Mutations in an antibody Fv against a Mycobacteriaceae RNA-binding protein

The starting design was an antibody Fv that sat against a mostly helical face of its target, an RNA-binding protein from Mycobacteriaceae. Every structure and binding effect described here was computed, not measured.

Target: MTDLSRRTHPASRRVIDLATGILMGLRGCSEQEAFNDLVATMHETGSGPDTLAQALIDLVTGSPATSPHHAEAIRQWGRLLPDRATYQSH

Starting design: VH: EVQLVESGGGLVQPGGSLRLSCAASGFTSSKSIMHWVRQAPGKGLEWVAGIVLSTGNTYYADSVKGRFTISADTSKNTAYLQMNSLRAEDTAVYYCARYDLSGDLKLDYWGQGTLVTVSS VL: DIQMTQSPSSLSASVGDRVTITCRASQFVNPYLIAWYQQKPGKAPKLLIYGASTLQSGVPSRFSGSGSGTDFTLTISSLQPEDFATYYCQQSLYVLLTFGQGTKVEIK

Backbone model:
Amino acid sequence: MTDLSRRTHPASRRVIDLATGILMGLRGCSEQEAFNDLVATMHETGSGPDTLAQALIDLVTGSPATSPHHAEAIRQWGRLLPDRATYQSH
Amino acid sequence: EVQLVESGGGLVQPGGSLRLSCAASGFTSSKSIMHWVRQAPGKGLEWVAGIVLSTGNTYYADSVKGRFTISADTSKNTAYLQMNSLRAEDTAVYYCARYDLSGDLKLDYWGQGTLVTVSS
Amino acid sequence: DIQMTQSPSSLSASVGDRVTITCRASQFVNPYLIAWYQQKPGKAPKLLIYGASTLQSGVPSRFSGSGSGTDFTLTISSLQPEDFATYYCQQSLYVLLTFGQGTKVEIK
């Protein structure tokens, strides 16, 4: 049970796969390219893999952004999202 | 083209210190991790340490934590490995290698290696 | 930590033979984090395969990689004299790199 309390533990396979699929859609890229983007961002931010993947999921679903991980996701991927506030054309 | 050149290896007594350098040329991407990988005589490859160039985040193998310090000077395109409290088991060829974060995740460039011998 | 175990530790084969080297991870590893390297005596390692199955530019097409989960394979479809070398698998689980112990290939 406590093996997940290590300094950096393996991300949940499910959460990583879901985030990878989201990035495939947002970037229009291959699974490998999406996964590489996620892993590169984890290295660059120092964020845990499942934590950053969850932040991307929260960003896409519109969850409140109060943590540093959400801000990191916005910074990395935020401009890939449609601007919902300004999408109402006139 | 990226080229990596290690330097600073040599003979040192147990308990001594040595500083390795890895000079990169043709290297312009801040989206890289510089790694040190060592190989003891007749043995396999062992990862030692890594530094994310854009953030300065550092990572170490358990065998060297507290004794080795990795650093980088991006203005000189150079990574360093400060090795303190050296032991006989640290005897190895030390390679630097580049891990590309801007696209594919791979160690695509390696230096020629520099020999460190720790001997009484 | 993930341990990578290669098999066999050495082999001898004739020119033209199909050679298979296996690597087993101690736990699940996403195949995009798996790479294979060739190292000739006195030289630095050279990347052959990344992402478990993607051939690095400039590497001959007789090299291929496969696998998922815990079991990964490097195949040389028709061994050539210049393929005498030691081969290493490697995983890059996020912040840590781990290499297999190596497989020495001798040409007879």
């Amino acid at each position: 049970m406590t093996d997940l309390s290590r300094r950096t533990h393996p991300a949940s396979r499910r959460v990583i796969d879901l985030a990878t699929g989201i990035l495939m859609g947002l970037r229009g890229c291959s699974e490998q390219e999406a996964f590489n983007d996620l892993v590169a961002t984890m290295h660059e931010t120092g964020s845990g893999p499942d934590t950053l993947a969850q932040a991307l999921i929260d960003l896409v679903t519109g969850s409140p952004a109060t943590s540093p991980h959400h801000a990191e996701a916005i910074r990395q991927w935020g401009r890939l999202l449609p601007d919902r506030a300004t999408y109402q054309s006139h | 083209e990226v080229q990596l050149v290690e330097s600073g290896g040599g003979l040192v007594q147990p308990g001594g210190s040595l500083r390795l350098s890895c000079a990169a040329s043709g290297f312009t991407s801040s989206k890289s991790i510089m790694h040190w990988v060592r190989q003891a005589p007749g043995k396999g490859l062992e990862w030692v340490a890594g530094i994310v160039l854009s953030t300065g985040n550092t990572y170490y193998a358990d065998s060297v934590k507290g004794r080795f310090t990795i650093s980088a000077d991006t203005s000189k395109n150079t990574a360093y490995l400060q090795m303190n409290s050296l032991r006989a088991e640290d005897t190895a060829v030390y390679y630097c290698a580049r891990y590309d974060l801007s696209g594919d995740l791979k160690l695509d460039y390696w230096g020629q290696g520099t020999l460190v011998t720790v001997s009484s | 930590d993930i341990q990578m175990t290669q098999s066999p530790s050495s082999l001898s084969a004739s020119v033209g033979d199909r050679v298979t080297i296996t690597c087993r991870a101690s736990q699940f590893v996403n195949p995009y984090l798996i790479a294979w390297y060739q190292q000739k005596p006195g030289k630095a390692p050279k990347l052959l395969i990344y992402g478990a199955s993607t051939l690095q530019s400039g590497v001959p097409s007789r090299f291929s990689g496969s696998g998922s989960g815990t079991d990964f394979t490097l195949t040389i479809s028709s061994l050539q004299p210049e393929d005498f070398a030691t081969y290493y698998c490697q995983q890059s689980l996020y912040v840590l790199l781990t290499f297999g112990q190596g497989t020495k290939v001798e040409i007879k």

Numbering is sequential along each chain, and binder residues are marked heavy-chain or light-chain. The heavy chain gathered around target H43 and E44, with heavy-chain K31 forming a salt bridge to the glutamate, while CDR-H3 reached along the helix to target N36, V39 and A40. CDR-L1 covered target F35, and CDR-L3 met target H43 and P49. This was the first working design, the best so far, on which variants were built and against which they were judged.

1. Heavy-chain Y59P, in CDR-H2, left predicted affinity about the same. The tyrosine had only grazed target H43 and G46, so there was probably little to lose when proline made no lasting contact. The mutation was not kept.

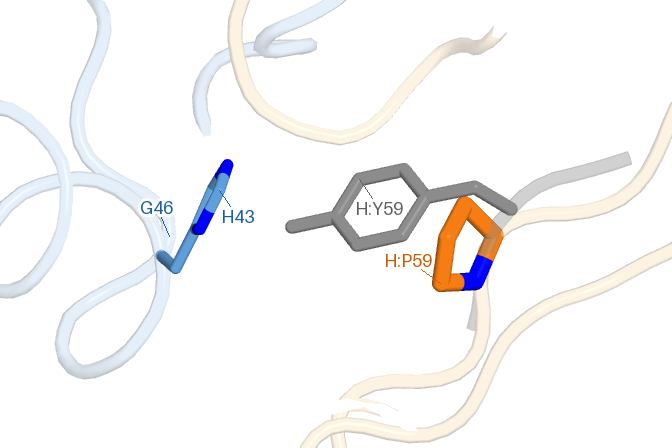
Heavy-chain Y59P near target H43 and G46, with the old side chain gray, the new one orange and target residues blue. Only one of the repeated predictions is pictured each time, with dashes for its possible hydrogen bonds; the text counts only contacts that most of the models share.

2. Heavy-chain T55K and L105D together were predicted to weaken binding. The CDR-H2 threonine had rested on target E44, and the CDR-H3 leucine on target N36 and V39. The variant could not be placed reliably. A carboxylate beside valine may have been costly, but neither mutation was tested alone.

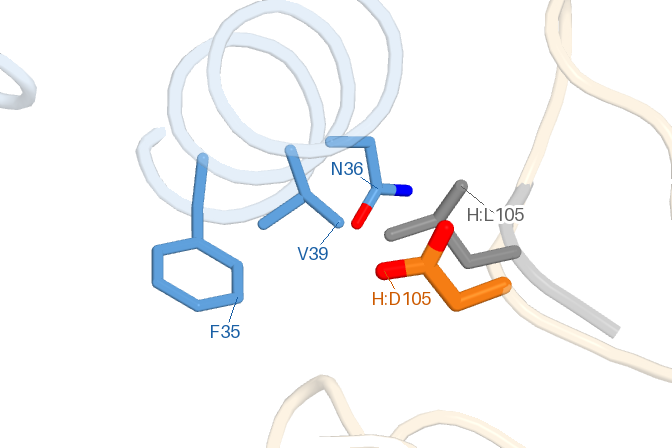
Heavy-chain L105D, overlaid on the earlier pose, with target F35, N36 and V39.

3. Heavy-chain S54A, in CDR-H2, lowered predicted affinity. The serine had only brushed target E44, and the variant's placement was uncertain, so the contacts did not explain why losing a hydroxyl mattered.

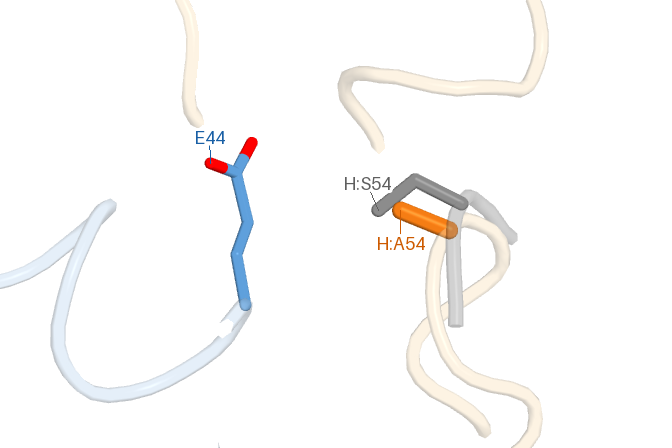
Heavy-chain S54A, overlaid on the earlier pose, beside target E44.

4. With heavy-chain K31S and light-chain Y32H, Y50K and Y94S, predicted affinity was lower. Serine could not keep the CDR-H1 salt bridge to target E44. Light-chain Y32 had hydrogen-bonded to target E31 and lain against F35, light-chain Y94 had covered target P49, and light-chain Y50, in the framework, had hardly reached target Q32. No dependable pose emerged to show which change mattered.

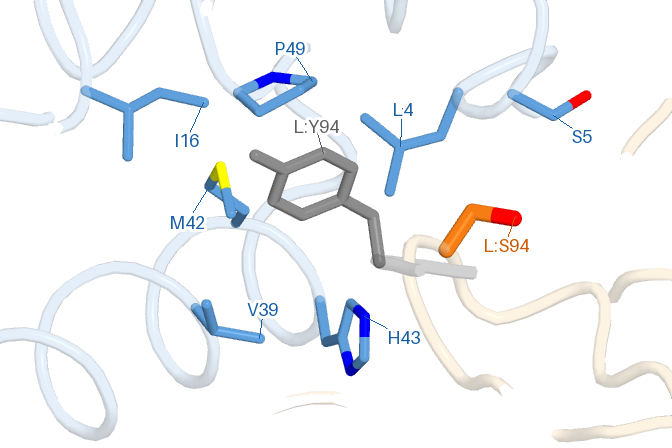
Light-chain Y94S with target residues including M42, H43 and P49.

5. Heavy-chain K31P with light-chain N30E, Y32R and T54S made little difference to predicted affinity and was not kept. The salt bridge to target E44 disappeared, while light-chain R32 formed one with target E31 and still lay against Q32 and F35. Light-chain E30 stayed on target F35 but brought its negative charge near target D17, and light-chain S54 in CDR-L2 had no stable contact. Gains and losses may have cancelled.

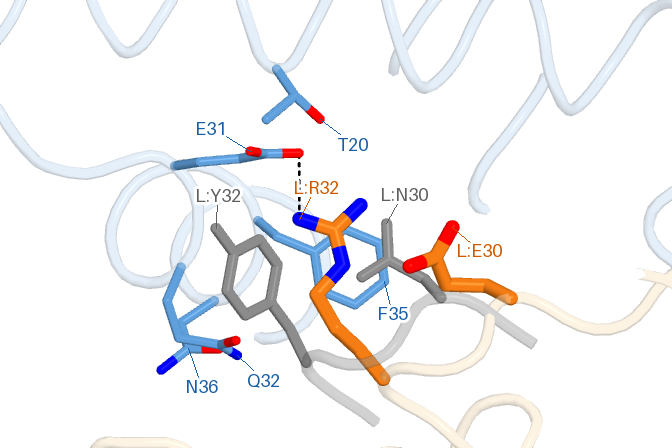
Light-chain Y32R and N30E with target residues including E31, Q32 and F35.

6. Heavy-chain D104I with light-chain Y32W was predicted to strengthen binding, and this became the working design. Tryptophan gave up the hydrogen bond to target E31 but stayed against E31, Q32 and F35. The CDR-H3 isoleucine, like the aspartate, only skimmed target N36. Elsewhere, heavy-chain Y59 gained a hydrogen bond to the backbone of target G46, and heavy-chain Y99 settled against target H43. A broader ring, one less negative charge near an acidic helix, or both could have helped.

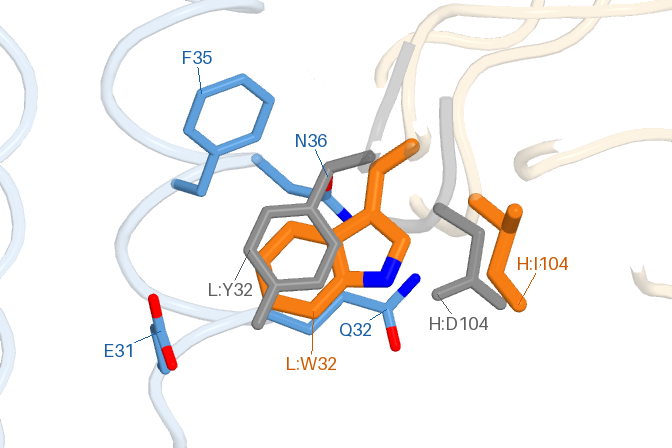
Light-chain Y32W and heavy-chain D104I with target E31, Q32, F35 and N36.

7. Heavy-chain I33F plus light-chain L33N gave much lower predicted affinity. The CDR-H1 isoleucine had leaned on target H43, and the CDR-L1 leucine on target F35 and V39. Crowding at the histidine or a polar amide on the hydrophobic patch could have been responsible, but there was no trustworthy pose to check.

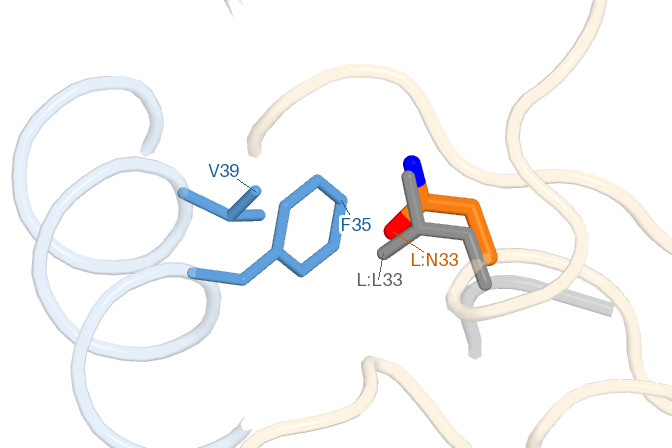
Light-chain L33N, overlaid on the earlier pose, with target F35 and V39.

8. Heavy-chain I33N alone was predicted to weaken binding greatly. A polar side chain replaced the hydrocarbon against target H43, and the Fv no longer had a well-defined position. This working design apparently depended on that packing.

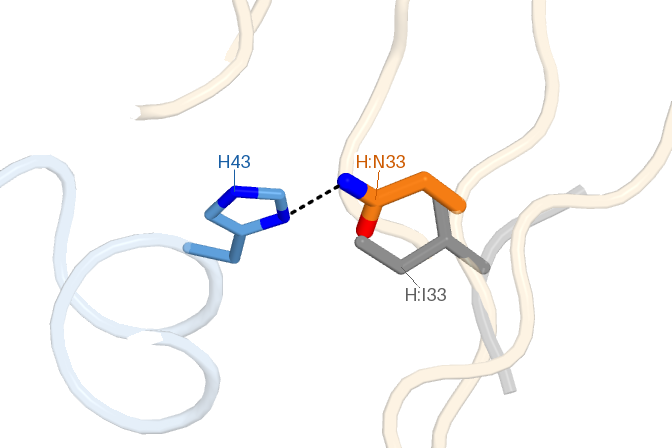
Heavy-chain I33N beside target H43.

9. For heavy-chain K31P with light-chain N30G, W32R and V95I, predicted affinity fell sharply. The mutations removed the lysine paired with target E44 and replaced two side chains on target F35; light-chain V95 had made only glancing contact with target H43. No reliable pose was found. The same proline and arginine had been tolerated in variant 5, suggesting that the accompanying mutations or the changed background mattered.

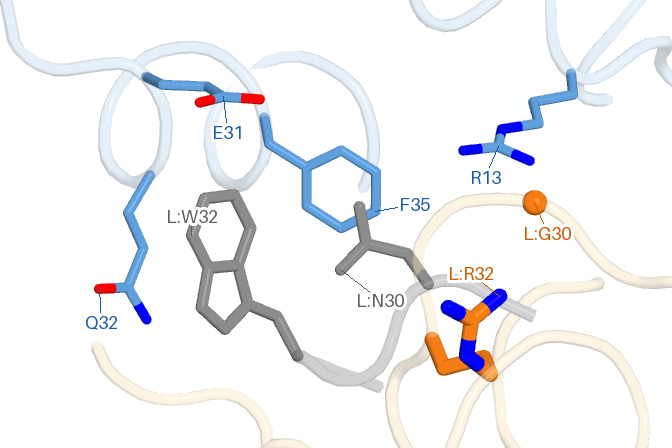
Light-chain W32R and N30G, overlaid on the earlier pose, with target R13, E31, Q32 and F35.

10. Heavy-chain T55A and L105R with light-chain N30D and Y94H were predicted to weaken binding severely. Heavy-chain T55 had hydrogen-bonded to the backbone of target E44, while light-chain Y94 had lightly touched target H43 and S47. The other two mutations put charges where neutral residues had met target V39 and F35. That was a plausible cost, though the variant's placement was unresolved.

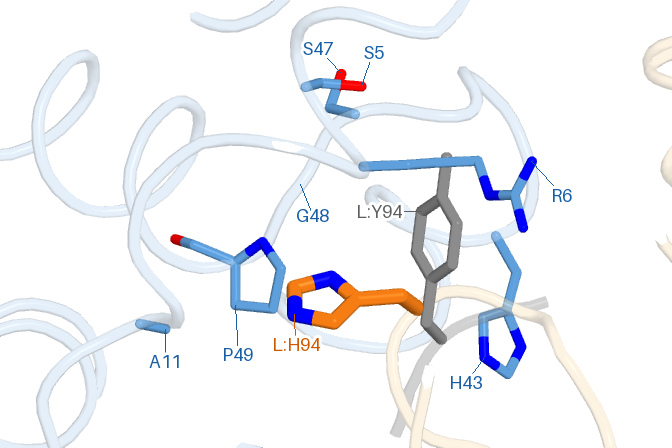
Light-chain Y94H, overlaid on the earlier pose, with target residues including H43, S47 and P49.

11. Light-chain N30F, in CDR-L1, made predicted affinity far lower. Asparagine had sat against target F35, and phenylalanine yielded no credible pose. Although two phenyl rings can pack well, this site may have lacked room for a large, wholly nonpolar one.

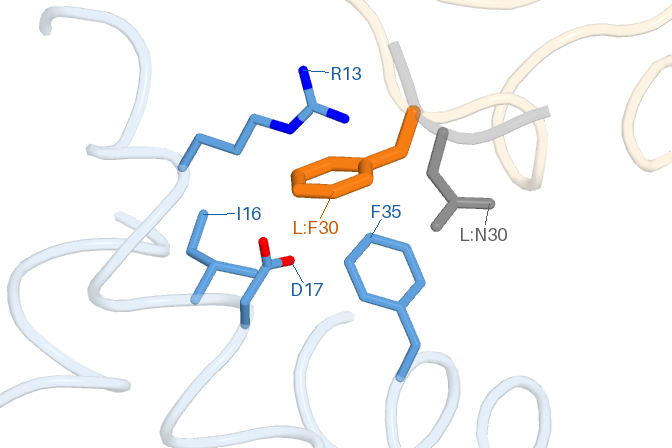
Light-chain N30F with target R13, I16, D17 and F35.

12. Combining heavy-chain K31H and N57R with light-chain W32M and L93T greatly reduced predicted affinity. Both original heavy-chain residues had held target E44, by a salt bridge and a hydrogen bond to its backbone, respectively. The tryptophan had covered target E31, Q32 and F35, and the CDR-L3 leucine had met target P49. With both ends of the interface altered and no secure pose, the cause remained open.

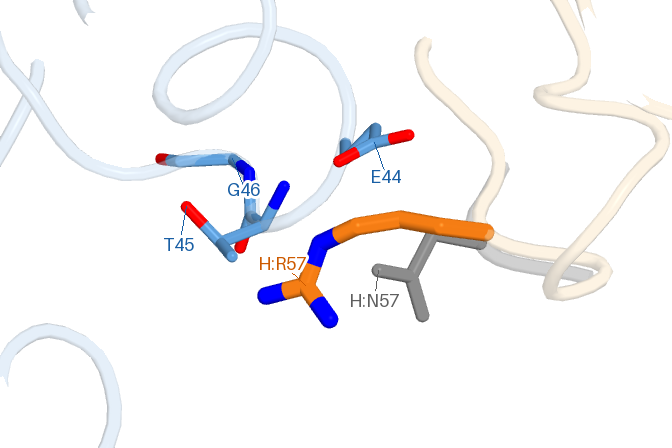
Heavy-chain N57R, overlaid on the earlier pose, with target E44, T45 and G46.

13. Heavy-chain Y99L, in CDR-H3, raised predicted affinity and joined the working design. Leucine made less contact with target H43 than tyrosine had, but heavy-chain L105 traded target N36 for H43, and heavy-chain I104 came to rest on target Q32. The smaller side chain probably let the loop repack.

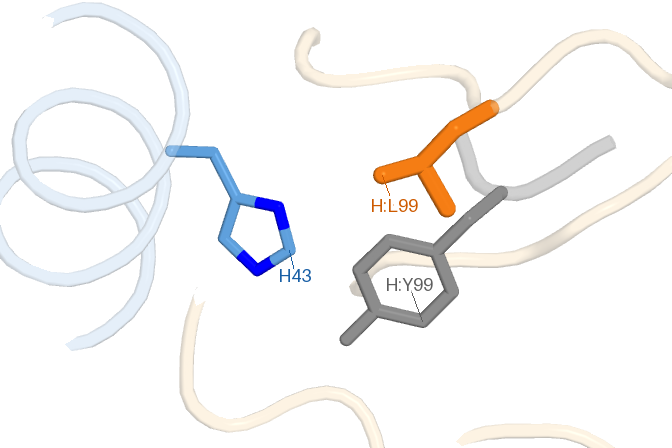
Heavy-chain Y99L beside target H43.

14. Light-chain L33M and L93I were predicted to weaken binding by a wide margin. The first leucine had contacted target F35 and V39, and the second target P49. Both replacements remained hydrophobic, which pointed to shape as the problem, although the complex could not be modelled with confidence.

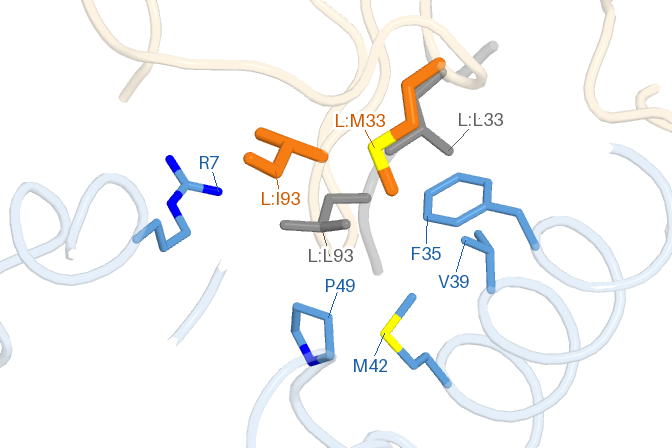
Light-chain L93I and L33M with target residues including F35, V39 and P49.

15. With light-chain S92Y and L93T, both in CDR-L3, predicted affinity was much lower. Light-chain Y92 kept the hydrogen bond from its backbone to target H43, but threonine lost the leucine's packing on target P49 and only grazed M42 and H43. Light-chain Y94 also left target P49, and heavy-chain L105 left target H43. Reduced hydrophobic cover was a likely cause.

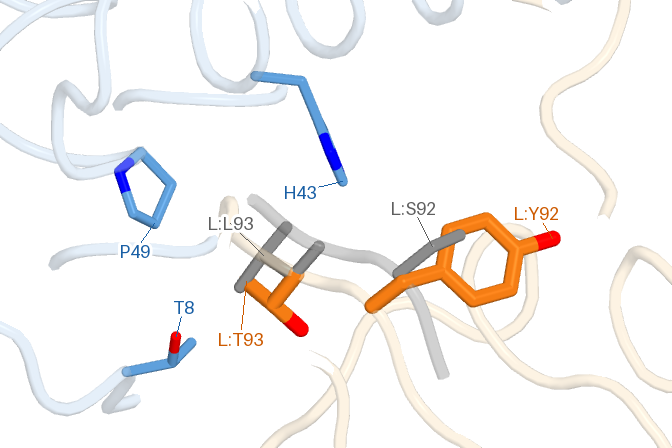
Light-chain L93T and S92Y with target T8, H43 and P49.

16. Heavy-chain I33N with light-chain N30H, L33A and L93F was predicted to strengthen binding, and all four entered the working design. The pose shifted. Where leucine had met only target P49, light-chain F93 reached target A11, I16, F35, V39 and P49. Light-chain H30 stayed on target F35, while light-chain A33 lost contact, perhaps making room for the phenylalanine. The light chain also gained other contacts at target P10 and A11. Heavy-chain N33 scarcely reached target H43; because this mutation had been harmful alone in variant 8, its new surroundings presumably compensated.

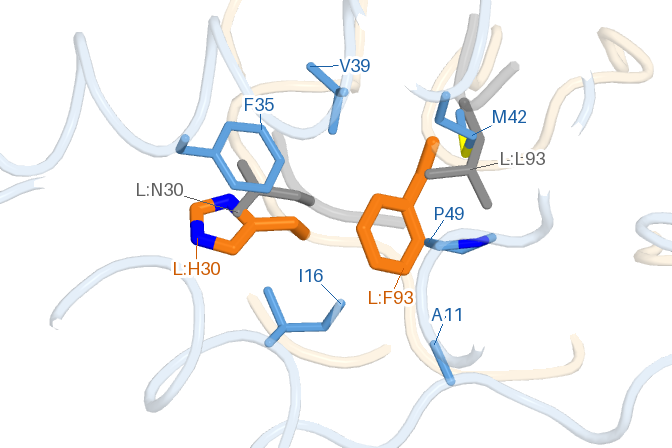
Light-chain L93F and N30H with target A11, I16, F35, V39, M42 and P49.

Variant 16 was the best overall, with predicted affinity far higher than at the start and an interface modelled with moderate confidence. It carried heavy-chain I33N, Y99L and D104I and light-chain N30H, Y32W, L33A and L93F.

Final design: VH: EVQLVESGGGLVQPGGSLRLSCAASGFTSSKSNMHWVRQAPGKGLEWVAGIVLSTGNTYYADSVKGRFTISADTSKNTAYLQMNSLRAEDTAVYYCARLDLSGILKLDYWGQGTLVTVSS VL: DIQMTQSPSSLSASVGDRVTITCRASQFVHPWAIAWYQQKPGKAPKLLIYGASTLQSGVPSRFSGSGSGTDFTLTISSLQPEDFATYYCQQSFYVLLTFGQGTKVEIK

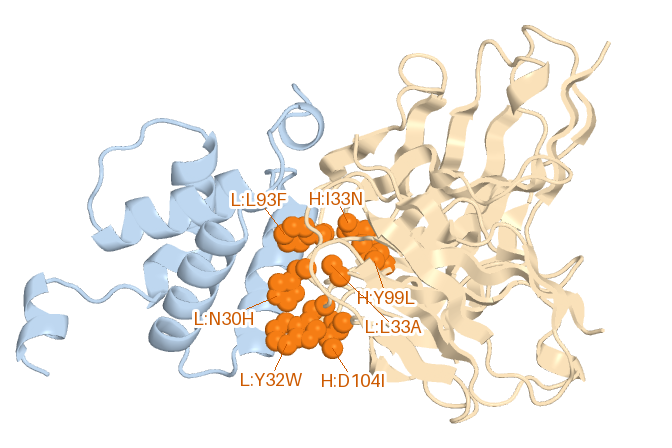
The final complex, with the target pale blue, the binder pale orange and side chains that differ from the start as orange spheres.

The predictions favored hydrophobic cover over target F35, V39 and P49. Aromatic light-chain F93 spanned that patch, accompanied by a small light-chain A33, while light-chain W32 and the polar light-chain H30 also met target F35. These arrived in combinations, so their individual value was uncertain. Along the helix, aliphatic side chains were favored: heavy-chain L99, L101 and L105 around target H43, and heavy-chain I104 on target Q32. Polar contacts completed the site, with positively charged heavy-chain K31 at target E44 and heavy-chain N57 and Y59 hydrogen-bonding to the nearby target backbone.

The predictions argued against light-chain N30F, heavy-chain S54A and heavy-chain I33N on its own. Charged replacements for heavy-chain L105 and β-branched replacements for light-chain L93 also appeared only in variants with lower predicted affinity, though always alongside other mutations.